The target is a DUF1488 domain-containing protein from Rhodopseudomonas.

Target sequence: MAFTSGSFQGYDEDRSVVLFSMINGDSEVPCAISADAMDFIDGAKRTAPAQREQQFMRLRASIESRAERKFARAELEGRPAGIILRSIDFR

Starting nanobody, numbered sequentially: EVQLVESGGGTVQPGGSLRLSCEVSGTKIDKTINGWDRQAPGKQRELVATIFKGGLPVYADSVKGRFAISRDKDKNTVYLEMNNLKPEDTAVYYCDVHKNLVLFGDGSISWGQGTQVTVSS

Modelled complex:
């Protein structure tokens, strides 16, 4: 099952998540990753909101690899249903 | 703006089948993520099935192999076919439609009034 890059959809400062999508065939699957998870991967502290897009793009391969694994296990949550990545998903 | 009309619930014996329908107006379902949730008495609402934009279906483990979500773009209708029903499937079933394809989006989450499914021994 090919799970490929979709789009960067923005940083939601109120929820402290980056929103993005992944593509599976013709389907677009909504995803999110917490700011804390990105800082954990990156070894960073206090990344500014304005830097979150660049941070995501730098980490994109790692983020998407983990999203693919959660999708393969049908670990969906949120509304609409999608993939949410948190620090624990990268430990 | 988005409106849902649910139908197809009822009472069946264990092992029986039902097909739920959700007619959607106000948006095109091929541009949305669609789903079915259920809520049994005394329990929290749970996800049963989702069909993503583009048609990929995903199911809760408890219904895999027994339930099938589908849609008919010409009728703008989402279906849930339920086979080999068990007493634990007894619940009110809700259809939902999300116009915004972003997690936590401000999209129009729309639920109908629900349709009761009762599986009695």
């Amino acid at each position: 099952m090919a799970f490929t890059s979709g789009s960067f959809q923005g940083y939601d400062e109120d929820r402290s998540v980056v929103l993005f999508s992944m593509i599976n065939g013709d389907s677009e699957v909504p995803c999110a990753i917490s700011a804390d998870a990105m800082d954990f991967i990156d070894g960073a502290k206090r990344t500014a909101p304005a830097q979150r897009e660049q941070q995501f793009m730098r980490l994109r391969a790692s983020i998407e690899s983990r999203a693919e694994r959660k999708f393969a296990r049908a670990e969906l949550e949120g509304r609409p249903a999608g993939i949410i990545l948190r620090s624990i998903d990268f430990r | 703006e988005v409106q849902l009309v649910e139908s197809g619930g009822g009472t069946v014996q264990p092992g029986g089948s039902l097909r739920l329908s959700c007619e959607v107006s106000g948006t095109k379902i091929d541009k949305t993520i669609n789903g079915w949730d259920r809520q049994a008495p005394g329990k929290q609402r749970e996800l049963v099935a989702t069909i993503f934009k583009g048609g990929l279906p995903v199911y809760a483990d408890s219904v895999k192999g027994r339930f099938a979500i589908s849609r008919d773009k010409d009728k703008n209708t989402v279906y849930l076919e339920m086979n080999n029903l068990k007493p634990e499937d007894t619940a009110v079933y809700y259809c939902d439609v999300h116009k915004n394809l972003v997690l936590f989006g401000d999209g129009s989450i729309s639920w109908g009034q629900g349709t009761q499914v009762t599986v009695s021994s």

All structures and binding effects described here are predicted by computation, not measured.

## Round 1

Problem: In the binder's CDR3, Phe104 packs against target Arg15, Leu19 and Ile84, and shares a backbone hydrogen bond with target Arg79. Is Phe104→Leu expected to enhance or reduce affinity?

Solution: It is expected to reduce affinity, so the starting design remains the running best. The variant cannot be placed reliably on the target. Leucine may be too small to replace the aromatic ring.

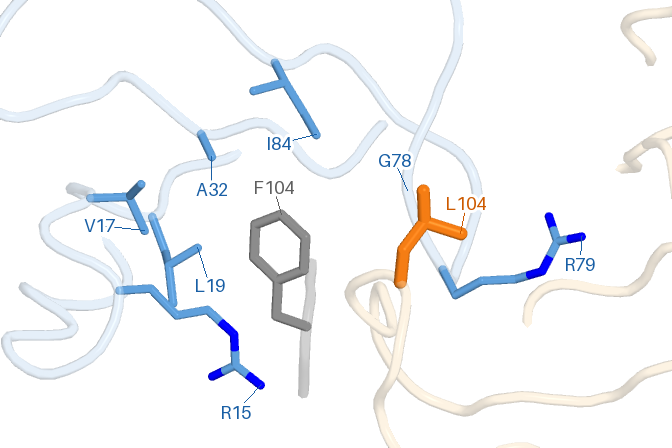
Phe104→Leu, overlaid on the earlier pose near target Arg15, Leu19 and Ile84, with the old side chain gray, the new orange and target residues blue. Dashes in these pictures mark polar contacts in a single prediction; some don't hold up in repeat predictions, and the text doesn't count them.

## Round 2

Problem: Binder Asp106, in CDR3, makes no lasting target contact. What is the expected binding outcome of Asp106→Gly?

Solution: Improved binding is predicted, and the mutation is kept. Gly106 also lacks stable contacts, but binder Gly54 gains a backbone hydrogen bond to target Ser27. The benefit may come indirectly, from added flexibility or the loss of a charge.

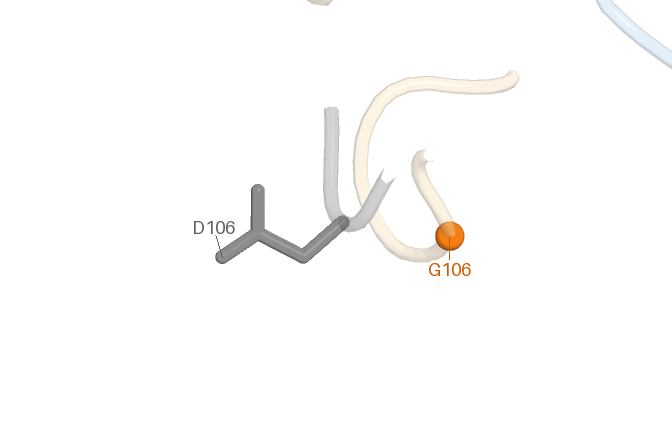
Asp106→Gly, with no target residue close enough to draw.

## Round 3

Problem: Binder Ile33 (CDR1) touches target Pro30 and Pro80. Binder Leu56 (CDR2) touches target Asn24, Ser27 and Phe71, and its backbone hydrogen-bonds to that serine. Does Ile33→Trp + Leu56→Phe gain or lose affinity compared with the running best?

Solution: It loses much of its predicted affinity and is dropped. No dependable binding arrangement emerges. The larger rings may crowd the interface, but neither can be blamed individually.

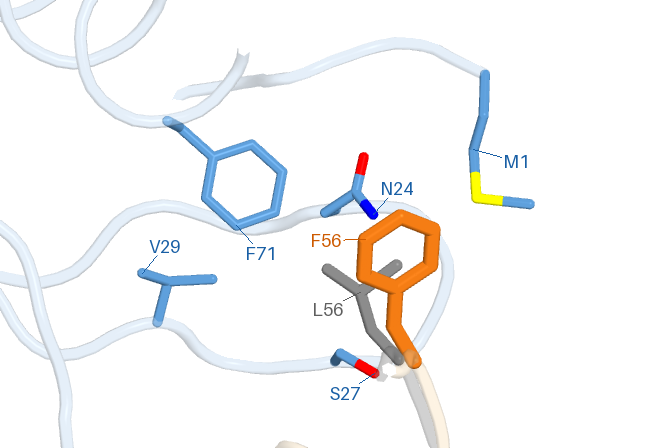
Leu56→Phe beside target Asn24, Ser27 and Phe71.

## Round 4

Problem: The backbone of binder Gly54 (CDR2) bonds to target Ser27, while binder Leu103 (CDR3) rests on target Pro30, Cys31, Ala32 and Gly82. Is Gly54→Pro + Leu103→Phe expected to enhance or reduce affinity?

Solution: It is expected to reduce affinity sharply and is discarded. The binder's placement becomes uncertain. Proline restricts the backbone and phenylalanine needs more room, so either could disturb the fit.

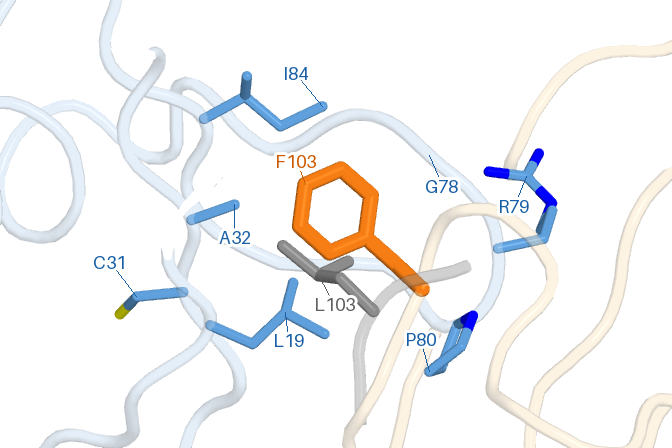
Leu103→Phe near target Cys31, Ala32 and Pro80.

## Round 5

Problem: Binder Val58, in CDR2, contacts target Phe71, Ala74 and Leu76. What is the expected binding outcome of Val58→Ala?

Solution: Binding is expected to improve, and Ala58 joins the running best. It retains only the target Phe71 contact, while binder framework residue Leu47 now reaches target Ala81. A smaller side chain may let the neighboring surfaces settle together.

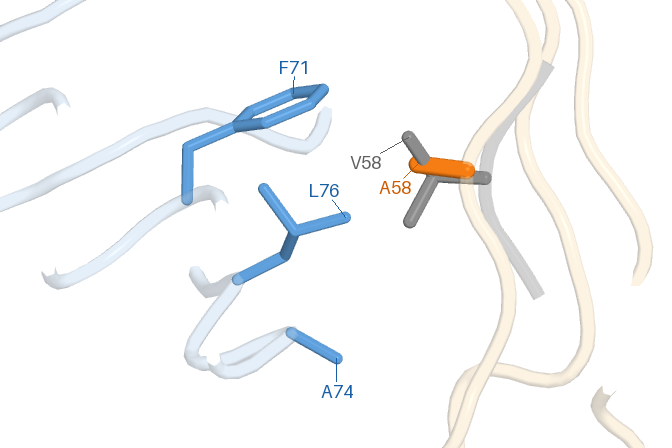
Val58→Ala beside target Phe71, Ala74 and Leu76.

## Round 6

Problem: Binder Phe104 now lies against target Arg15, Val17, Leu19 and Ile84. Does Phe104→Tyr gain or lose affinity?

Solution: Neither; predicted affinity is roughly conserved, and phenylalanine stays. Tyrosine touches the same residues, suggesting that the ring does the work and the hydroxyl adds little.

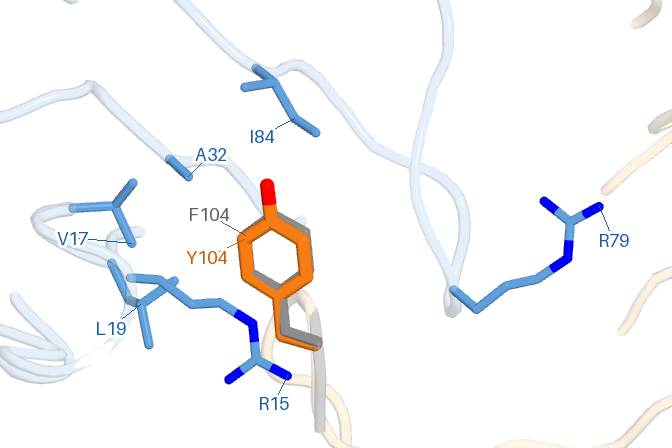
Phe104→Tyr among target Arg15, Val17, Leu19 and Ile84.

## Round 7

Problem: Binder Leu103 sits against target Pro30, Cys31, Ala32, Gly78 and Gly82. Is Leu103→Gly expected to enhance or reduce affinity?

Solution: A large reduction is expected, so leucine stays. Gly103 makes only a backbone hydrogen bond to target Gln9. Binder Phe104 leaves target Arg15 and Val17 for Pro30, Cys31 and Ala32, and binder Val102 loses target Leu19. The loop appears to cover the vacated surface at the expense of other packing.

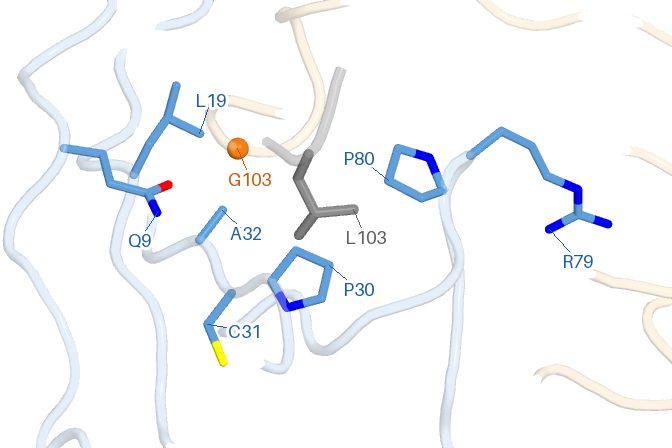
Leu103→Gly near target Gln9, Pro30, Cys31 and Ala32.

## Round 8

Problem: Binder Leu56 fits against target Asn24, Ser27 and Phe71. What is the expected binding outcome of Leu56→Tyr?

Solution: Greatly diminished binding is predicted, and the mutation is dropped. Tyrosine keeps the backbone bond to target Ser27 but stops packing against it. Binder Ala58 loses target Phe71, although binder Leu47 gains target Arg79. The ring probably suits this site less well than leucine's shape does.

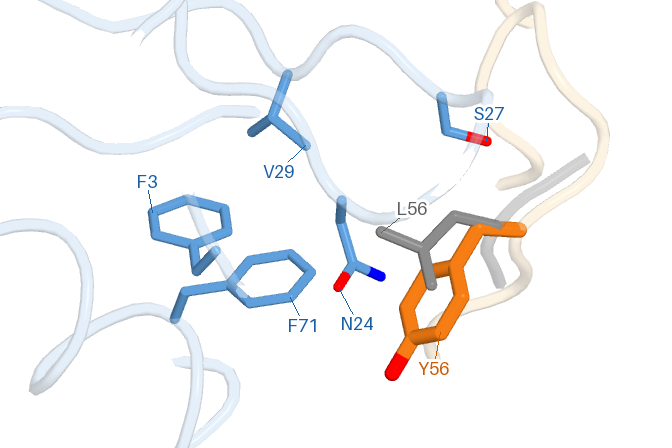
Leu56→Tyr beside target Asn24, Ser27 and Phe71.

## Round 9

Problem: Binder Ile33 spans target Pro30 and Pro80. Does Ile33→Val gain or lose affinity?

Solution: It loses predicted affinity, so isoleucine stays. Valine reaches only target Pro80, and binder Leu103 loses target Gly78. Isoleucine's extra carbon seems necessary to bridge the two nonpolar proline rings.

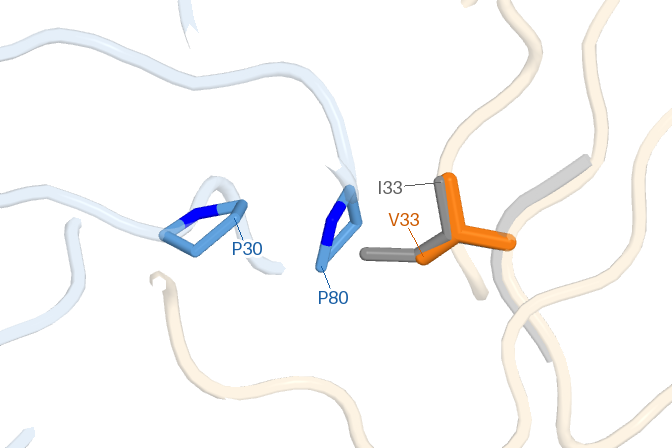
Ile33→Val beside target Pro30 and Pro80.

## Round 10

Problem: In the binder's CDR2, Phe52 contacts target Val29, Pro30 and Phe71, the last shared with binder Ala58. Is Phe52→Leu + Ala58→Tyr expected to enhance or reduce affinity?

Solution: It is expected to reduce affinity severely and is discarded. The modelled complex is too uncertain to reveal contacts. Losing a ring at 52, adding bulk at 58, or both could be responsible.

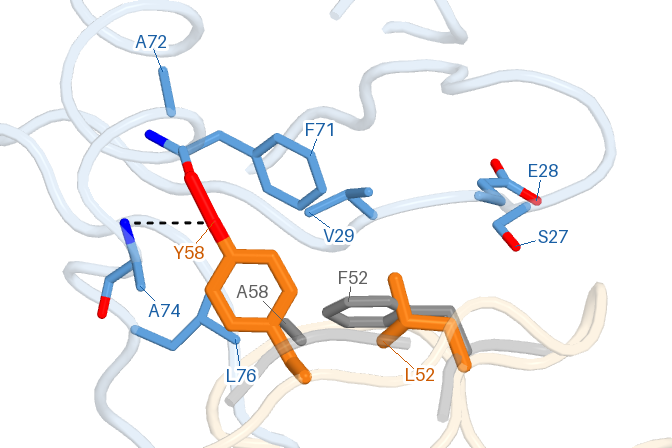
Phe52→Leu + Ala58→Tyr near target Val29, Phe71 and Leu76.

## Round 11

Problem: Binder Gly54 hydrogen-bonds through its backbone to target Ser27. What is the expected binding outcome of Gly54→Arg?

Solution: Much weaker binding is predicted, so glycine stays. Arginine lies against target Asp26 and Ser27, but binder positions 54 and 55 both lose their backbone bonds to that serine. Binder Phe104 also loses target Val17 and Leu19. Glycine may permit a turn geometry worth more than a positive charge beside an aspartate.

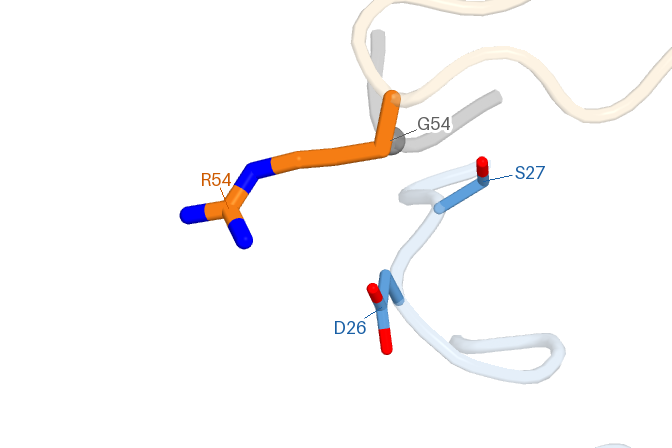
Gly54→Arg beside target Asp26 and Ser27.

## Round 12

Problem: Binder Leu56 meets target Asn24 and Phe71, and both touches and hydrogen-bonds to target Ser27. Does Leu56→Ile gain or lose affinity?

Solution: It loses predicted affinity heavily and is dropped. Isoleucine keeps the same partners, so its own contacts do not explain the loss. Binder Ala58 and Phe104 lose target Phe71 and Val17 respectively, while binder Phe52 gains target Leu76. Branching nearer the backbone may shift how the binder sits.

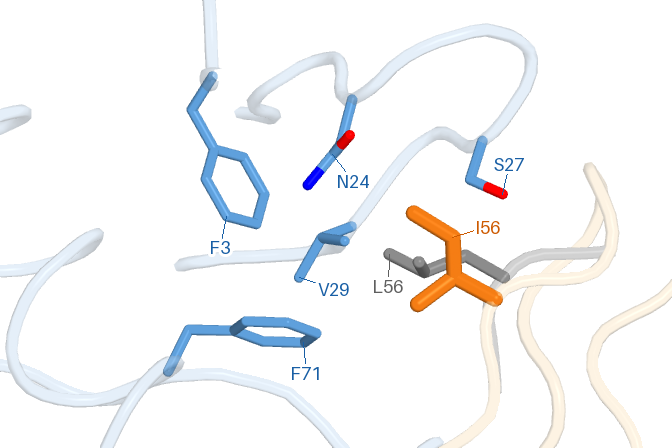
Leu56→Ile beside target Asn24, Ser27 and Phe71.

## Round 13

Problem: Binder Leu103 covers target Pro30, Cys31, Ala32, Gly78 and Gly82. Is Leu103→Tyr expected to enhance or reduce affinity?

Solution: A steep reduction is expected, and leucine remains. Tyrosine contacts target Leu19, Pro30 and Pro80, with a backbone hydrogen bond to target Arg15. Binder Lys53 gains a backbone bond with target Glu28. These additions apparently cannot replace leucine's close fit against small residues.

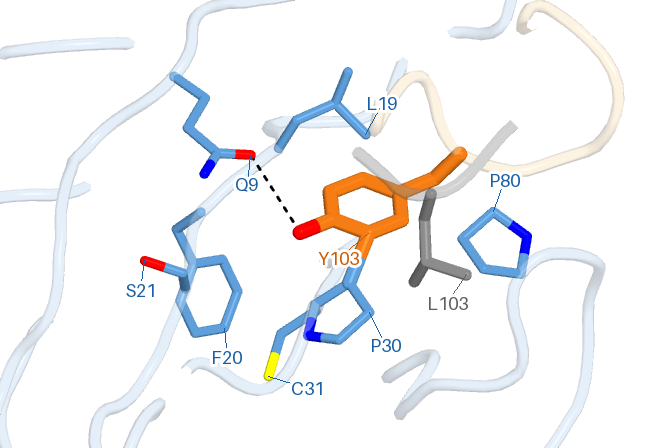
Leu103→Tyr near target Leu19, Pro30 and Pro80.

## Round 14

Problem: Binder Phe52 rests on target Val29, Pro30 and Phe71, and binder Val102 (CDR3) touches target Leu19. What is the expected binding outcome of Phe52→Tyr + Val102→Arg?

Solution: Improved binding is predicted, and both mutations are kept. Tyr52 preserves the ring's contacts and adds target Ala81, hydrogen-bonding to its backbone. Arg102 lies against target Gln9 and bonds to its backbone. Binder Leu103 and Phe104 lose target Gly82 and Val17 respectively. The new hydrogen bonds plausibly outweigh these losses, though neither mutation is tested alone.

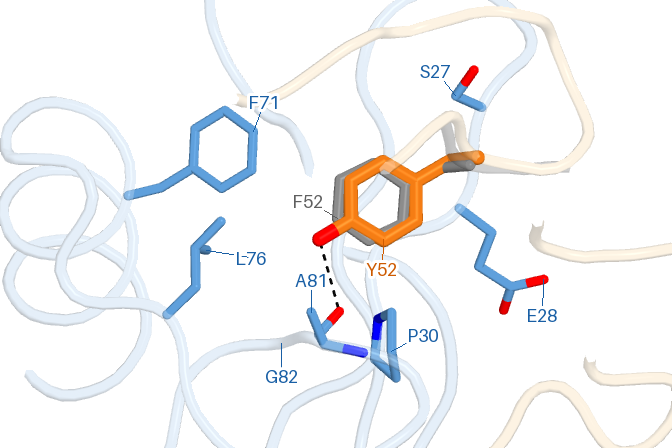
Phe52→Tyr near target Pro30, Phe71 and Ala81.

## Round 15

Problem: Binder Leu103 contacts target Pro30, Cys31, Ala32 and Gly78, while binder Ile109, also in CDR3, grazes target Arg79. Does Leu103→Ser + Ile109→Thr gain or lose affinity?

Solution: It loses predicted affinity and is dropped. Ser103 only brushes target Arg15 and Arg79, and Thr109 has no stable partner. Binder Phe104 shifts onto target Pro30 and Ala32, trading its packing against target Arg15 for a backbone hydrogen bond. This resembles round 7, suggesting lost leucine packing, but the pair alone cannot establish that.

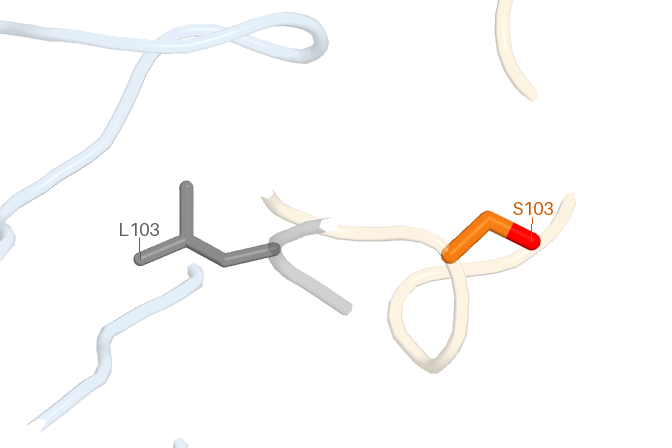
Leu103→Ser, with the old binder overlaid on the new pose and no target residue close enough to draw.

## Round 16

Problem: Binder Asp30, in CDR1, has no persistent target contact. Is Asp30→Ser expected to enhance or reduce affinity?

Solution: It is expected to do neither, so aspartate stays. Serine also finds no steady partner, which probably explains the similar result.

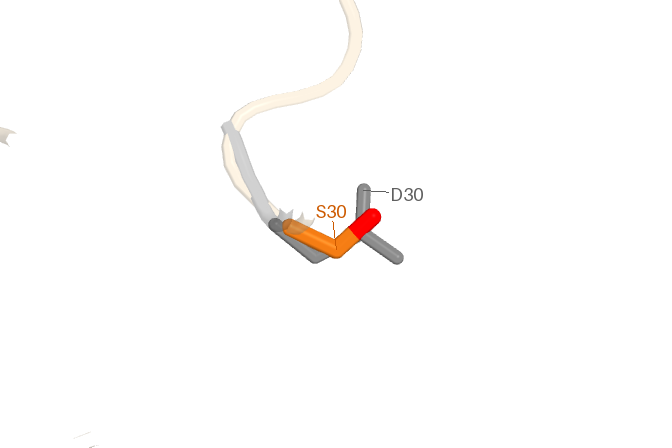
Asp30→Ser, with no target residue within drawing range.

## Round 17

Problem: Binder Ile109 makes only glancing contact with target Arg79. What is the expected binding outcome of Ile109→Thr alone?

Solution: Essentially unchanged binding is predicted, and isoleucine stays. Threonine makes no lasting contact, apparently at little cost. This points to Leu103→Ser as the cause of the loss in round 15.

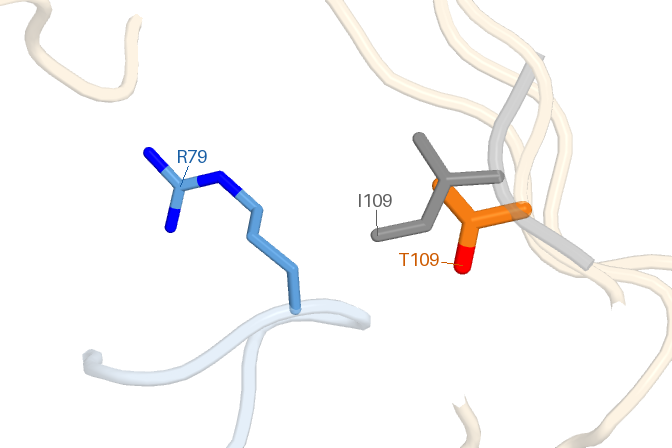
Ile109→Thr near target Arg79.

## What this target wants

The overall best design carries Phe52→Tyr + Val58→Ala + Val102→Arg + Asp106→Gly. It is predicted to bind far better than the start, with a confidently modelled interface.

Final sequence: EVQLVESGGGTVQPGGSLRLSCEVSGTKIDKTINGWDRQAPGKQRELVATIYKGGLPAYADSVKGRFAISRDKDKNTVYLEMNNLKPEDTAVYYCDVHKNLRLFGGGSISWGQGTQVTVSS

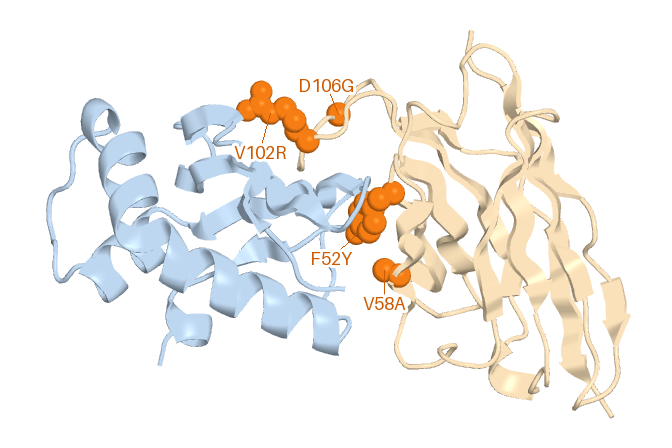
The final complex, with the target pale blue, the binder pale orange and the mutated side chains as orange spheres.

The predictions favor closely fitted nonpolar side chains on the binder: Ile33 across target Pro30 and Pro80, Leu56 against target Asn24 and Phe71, and Leu103 over target Pro30 through Ala32. Binder position 104 prefers a ring, phenylalanine or tyrosine, against target Arg15, Leu19 and Ile84. Small residues do well at binder positions 58 and 106.

Polar contacts accompany this packing. The binder backbone from Gly54 to Leu56 holds target Ser27, while binder Tyr52 and Arg102, favored as a pair, bond to the target backbone at Ala81 and Gln9. Binder Asp37 forms a salt bridge with target Arg79, and binder Leu47, Thr50 and His98 pack along the same target loop, though none of these four is tested by mutation.

The predictions argue against shortening binder Ile33, replacing Gly54 with a bulky residue, removing the ring at 104, or reshaping Leu56 or Leu103. At position 56, even isoleucine is a poor substitute.